Mutating a nanobody against a Lysobacter LprI-like protein

The target is the lysozyme inhibitor LprI-like N-terminal domain-containing protein from Lysobacter.

Target sequence: MTRPSYDHCLEQTEGVTPAIQECVDTEYEYQDKRLNDAYKALLTKLPQERHDGLREQQRAWIKKRDADCDTGPEPGQGQTLEANACLVDMTAARAGELEAMLAGA

Starting nanobody, numbered sequentially along the chain: QVQLQESGGGLVQAGGSLTLSCAVSGLSLRYLTMGWFRQAPGKEREFVAAIDRSGGSTYYTDSVKGRFTISRDNAKNTVFLQMNSLKPEDTAVYYCAARPEDDPDTFYDVDGYDYWGQGTQVTVSS

Every structure and binding outcome here comes from computation, not from experiment.

1. Q: What does P100→A do in the binder's CDR3 loop? A: It is predicted to diminish binding sharply compared with the starting design, our first reference. P100 rests against target I62, whereas the alanine variant cannot be placed reliably on the target. Proline both offers a nonpolar ring and restricts the backbone, so the loss could involve packing, loop shape or both.

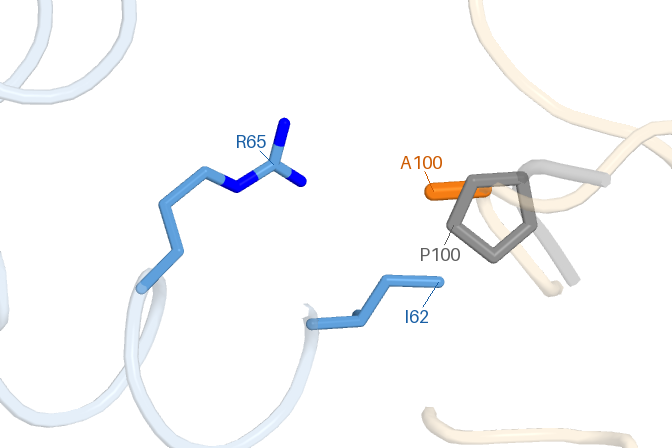
P100→A near target I62 and R65, with the old side chain in gray, the new one in orange and target residues in blue. Throughout, dashed lines are the polar contacts of just the one model drawn; the text goes by what most predictions agree on, which may be fewer bonds.

2. Q: How does Y31→I/D111→Q/D114→N fare? A: Binding is expected to be about unchanged, and the reference stays. In CDR1, I31 covers target Y28, E29 and D32 as the tyrosine does. Binder position 111 still only grazes target R59, position 114 loosens its contact with target I62, and binder D109 gains a salt bridge to R59. Gains and losses may be cancelling.

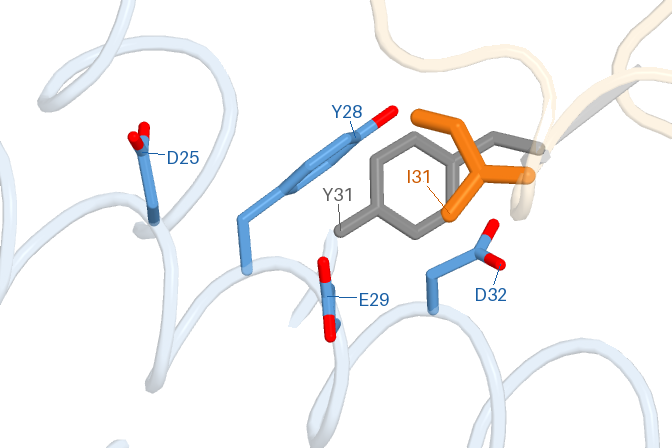
Y31→I beside target D25, Y28, E29 and D32.

3. Q: What about L27→Y in CDR1? A: This variant is expected to be a weaker binder. L27 lies against target Y28, and with tyrosine there is no dependable model of the complex. The larger ring and polar hydroxyl may fit this spot less well.

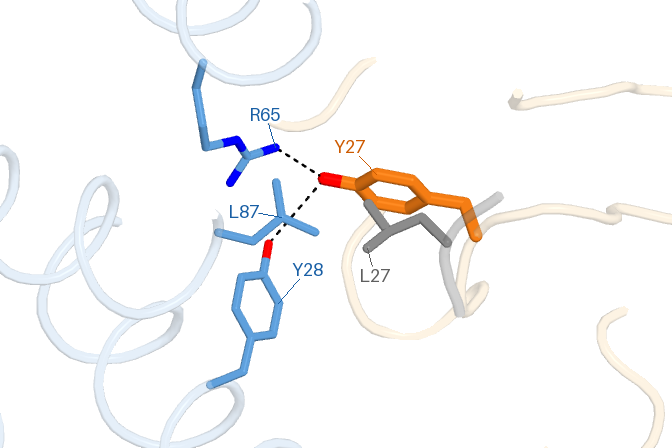
L27→Y with target Y28, R65 and L87.

4. Q: And L27→I at the same position? A: It is computed to be strongly unfavorable. No convincing bound arrangement emerges, so the fate of the contact with target Y28 is unknown. Isoleucine matches leucine in size but branches closer to the backbone, which suggests that shape matters here beyond hydrophobicity.

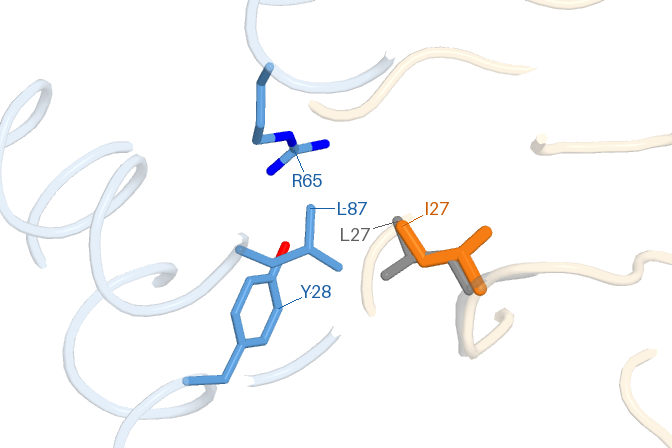
L27→I overlaid on the reference pose, near target Y28, R65 and L87.

5. Q: What happens with D103→F in CDR3? A: The mutation is expected to hurt badly. D103 forms a salt bridge with target R55 and touches target L43, while the variant's placement is uncertain. Phenylalanine might suit a leucine neighbor, but it cannot replace the charge pair, a likely source of the loss.

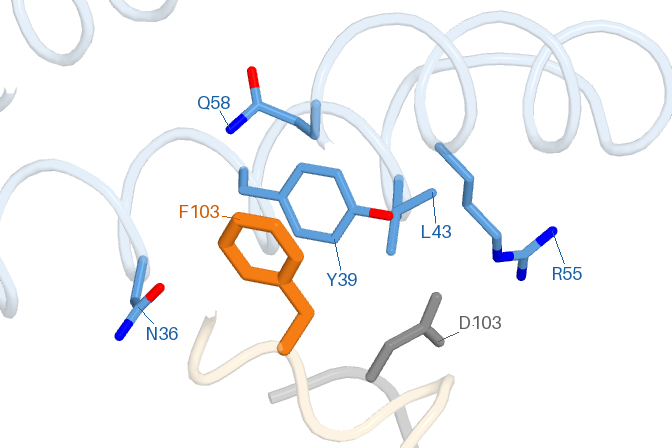
D103→F among target N36, Y39, L43, R55 and Q58.

6. Q: What is the effect of Y31→F? A: It is predicted to diminish binding greatly. Binder Y31 sits against target Y28, E29 and D32, and removing its hydroxyl leaves no trustworthy pose. The contacts do not explain this, since the isoleucine in variant 2 also lacks a hydroxyl and is tolerated alongside two other mutations.

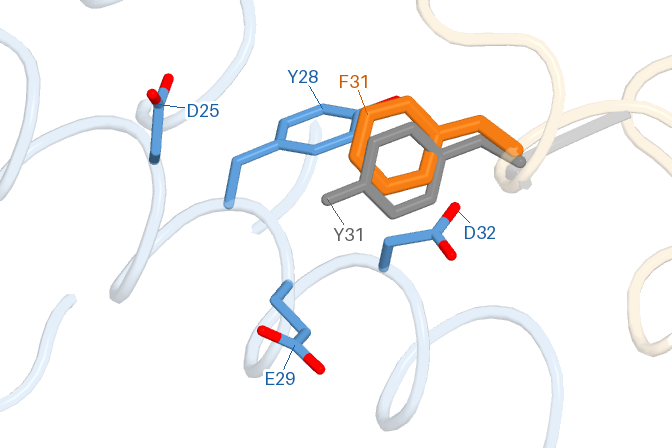
Y31→F overlaid on the reference pose, beside target D25, Y28, E29 and D32.

7. Q: How does L27→P/P100→E/D102→A compare? A: It is expected to be a much weaker binder. In the reference, L27 and P100 meet target Y28 and I62, while D102 makes a salt bridge to target K40 and a backbone hydrogen bond to target N36. With all three replaced and no reliable complex, the blame cannot be divided.

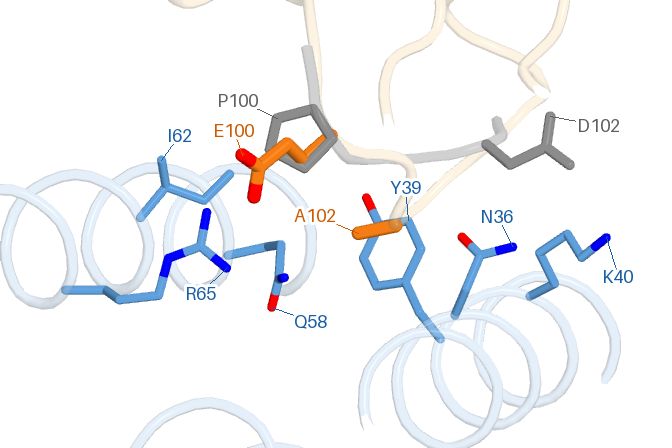
D102→A and P100→E overlaid on the reference pose, near target N36, Y39, K40 and I62.

8. Q: What does Y115→L do at the end of CDR3? A: It is computed to be unfavorable. Y115 leans on target D66 and hydrogen-bonds to it. The variant's binding geometry is unclear, but leucine's side chain cannot make that bond, which may account for the decline.

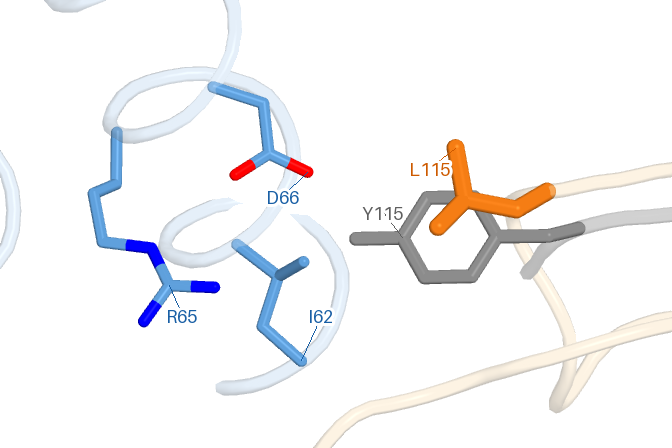
Y115→L near target I62, R65 and D66.

9. Q: What about D114→N by itself? A: It is predicted to boost binding greatly, and the variant becomes the reference. Both side chains rest on target I62, so the contacts show no clear cause. A neutral amide may be easier than a charged carboxylate to bury against isoleucine. Variant 2 includes this mutation without a net gain, suggesting that its other changes offset the benefit.

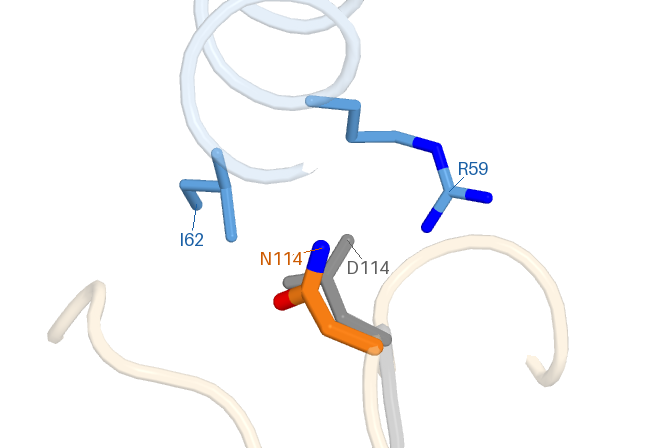
D114→N beside target R59 and I62.

10. Q: With N114 in place, what does R53→Y/P100→F/Y115→K do? A: The combination is expected to hurt severely. In CDR2, Y53 hydrogen-bonds to target D32 and N36 but lacks arginine's salt bridge to D32. F100 reaches target R65 as well as I62, while K115 lets go of target D66. Elsewhere, binder E101 gains a salt bridge to target R59, but binder R99 comes close to that same positive charge and binder L27 leaves target Y28. No single mutation can be held responsible.

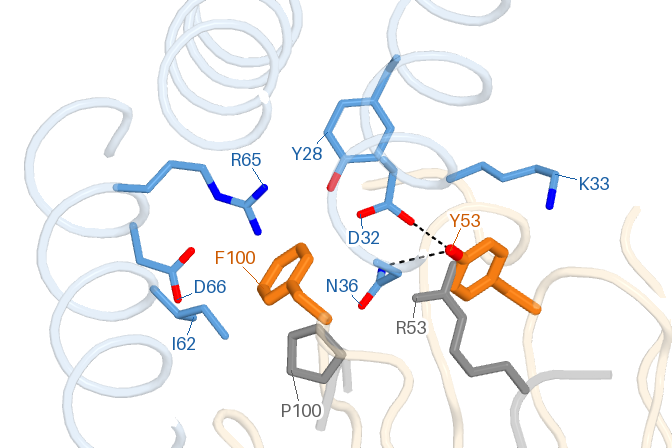
P100→F and R53→Y with target D32, N36, I62 and R65.

11. Q: What comes of E101→M/D105→E/Y108→R? A: This variant is expected to be a stronger binder and takes over as the reference. Position 101 trades contact with target Y39 and Q58 for L35 and Y39, a patch suited to nonpolar methionine. The longer E105 forms a salt bridge with target R55, which D105 only brushes. Position 108 has no lasting contact either way. Binder P100 and D102 gain backbone hydrogen bonding to target N36, and D103 gains a hydrogen bond to target Y39, though binder Q1 loses its packing against target D70. M101 and E105 are plausible contributors, but neither is tested alone.

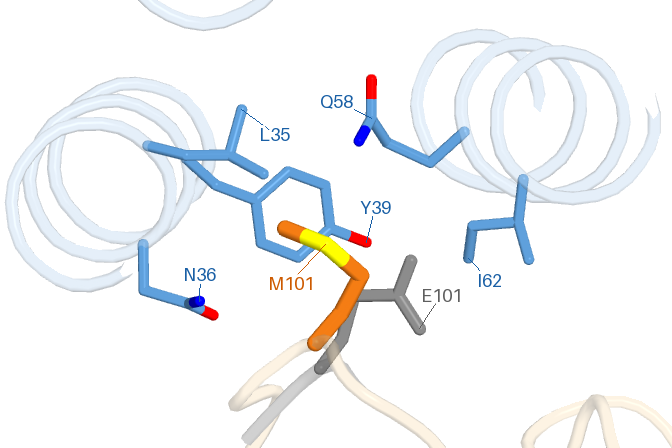
E101→M among target L35, N36, Y39, Q58 and I62.

12. Q: How does R53→Y alone affect this reference? A: It is predicted to diminish binding. Tyrosine keeps the hydrogen bond to target N36 but gives up the salt bridge to target D32, and binder P100 loses its backbone bond to N36. New packing by binder M101 and D102 apparently does not compensate, pointing to a preference for positive charge opposite D32.

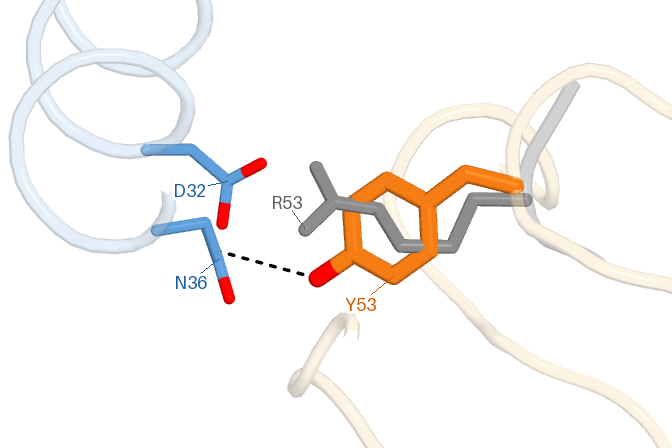
R53→Y facing target D32 and N36.

13. Q: What follows from L27→W/Y31→R/N114→F? A: The set is computed to be highly unfavorable. W27 contacts target L87 in place of Y28. R31 keeps target Y28 and pairs with D25, but abandons E29 and D32. F114 spreads across target R59 and I62, and binder M101 slips off target L35. The larger or longer side chains find new partners, perhaps at the expense of the existing fit.

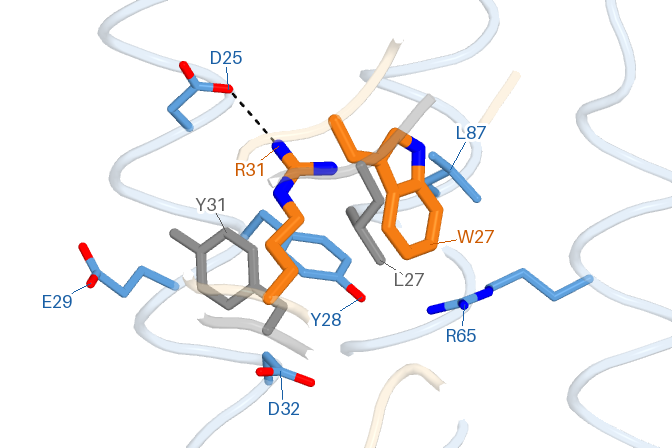
Y31→R and L27→W with target D25, Y28, E29, D32 and L87.

14. Q: How does Y115→S fare? A: It is expected to hurt a great deal. Y115 packs against target I62 and D66 and hydrogen-bonds to D66, whereas serine holds on to neither. Binder N114 picks up a hydrogen bond to D66, but binder D102 loses target K40 and P100 loses its backbone bond to target N36. Together with the leucine result, this suggests that the position needs both reach and a hydrogen-bonding tip.

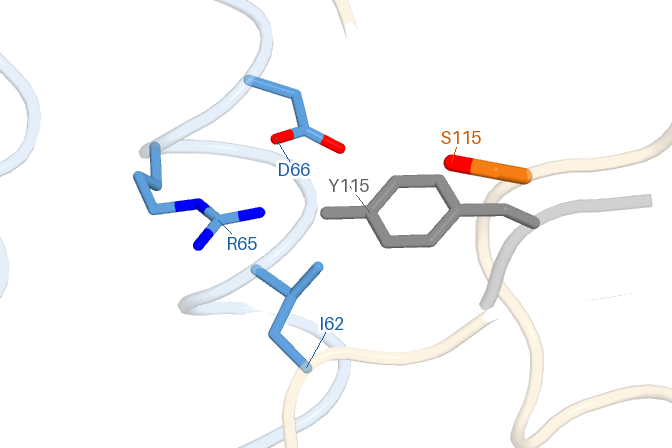
Y115→S near target I62, R65 and D66.

15. Q: What about D103→N/E105→N/D111→R? A: The result is expected to be a far weaker binder. D103 and E105 both form salt bridges to target R55, and D111 skims target R59. The variant has no well-defined pose, but removing three acids and adding a positive charge near these arginines probably spoils the electrostatic match.

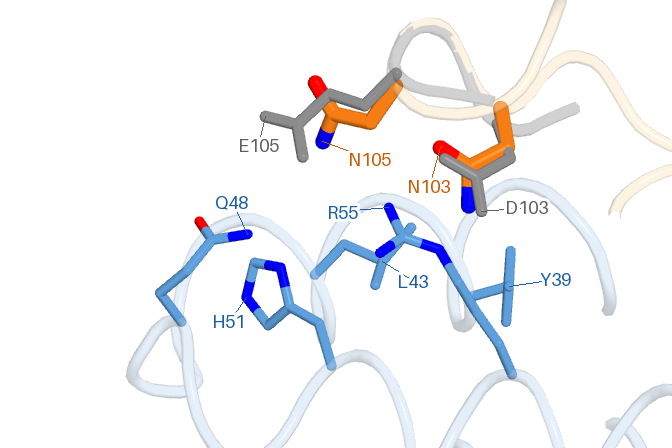
D103→N and E105→N overlaid on the reference pose, near target Y39, L43, H51 and R55.

16. Q: What does M101→T/D102→N/D111→G do? A: It is predicted to diminish binding steeply. T101 loses target L35 and Y39 and scarcely reaches N36, while N102 loses target N36 and K40. G111 gains a backbone hydrogen bond to target R59. The whole binder shifts, with CDR1 giving up contacts to target Y28 and E29, so this stretch of CDR3 may help set its position.

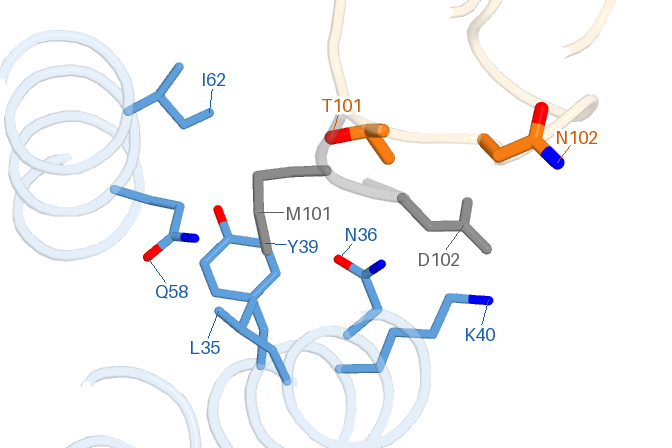
M101→T and D102→N among target L35, N36, Y39 and K40.

17. Q: What is the effect of R30→L/Y31→D/D102→N? A: It is computed to be very unfavorable. L30 drops arginine's salt bridge to target E29, and D31, though still touching target Y28, puts a negative charge beside target D32. N102 forfeits the salt bridge to target K40, and binder R53 loses its hydrogen bond to target N36. Each mutation plausibly worsens the charge match, but their shares are unknown.

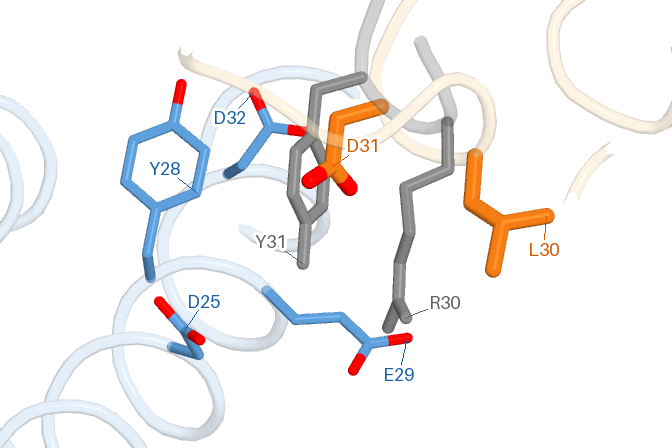
Y31→D and R30→L beside target D25, Y28, E29 and D32.

The best design overall is variant 11, which carries E101→M/D105→E/Y108→R/D114→N. It is expected to be a much stronger binder than the starting nanobody, and its interface is modelled with confidence.

Final sequence: QVQLQESGGGLVQAGGSLTLSCAVSGLSLRYLTMGWFRQAPGKEREFVAAIDRSGGSTYYTDSVKGRFTISRDNAKNTVFLQMNSLKPEDTAVYYCAARPMDDPETFRDVDGYNYWGQGTQVTVSS

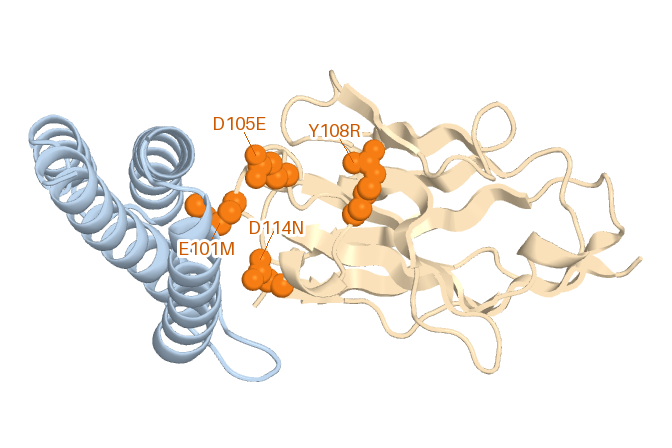
The final complex, with the target in pale blue, the binder in pale orange and side chains that differ from the start as orange spheres.

On this largely helical target surface, the predictions favor a binder that matches charge locally. Binder R30 and R53 face the target's acidic E29 and D32, while binder D102 pairs with target K40, and binder D103 and E105 with target R55.

Around these pairs, the predictions favor closely fitted packing: leucine at binder position 27 against target Y28, tyrosine at 31 across target Y28, E29 and D32, proline at 100 against target I62, and tyrosine at 115 reaching target D66. Neutral asparagine at 114, beside I62, is the clearest single gain. Methionine at 101, on target L35 and Y39, is supported only as part of a combination, as is E105.

The changes to avoid, by these predictions, are removing salt bridges, placing like charges together and adding bulk at binder position 27. Even conservative swaps deserve caution, since L27→I and Y31→F each carry a large computed cost.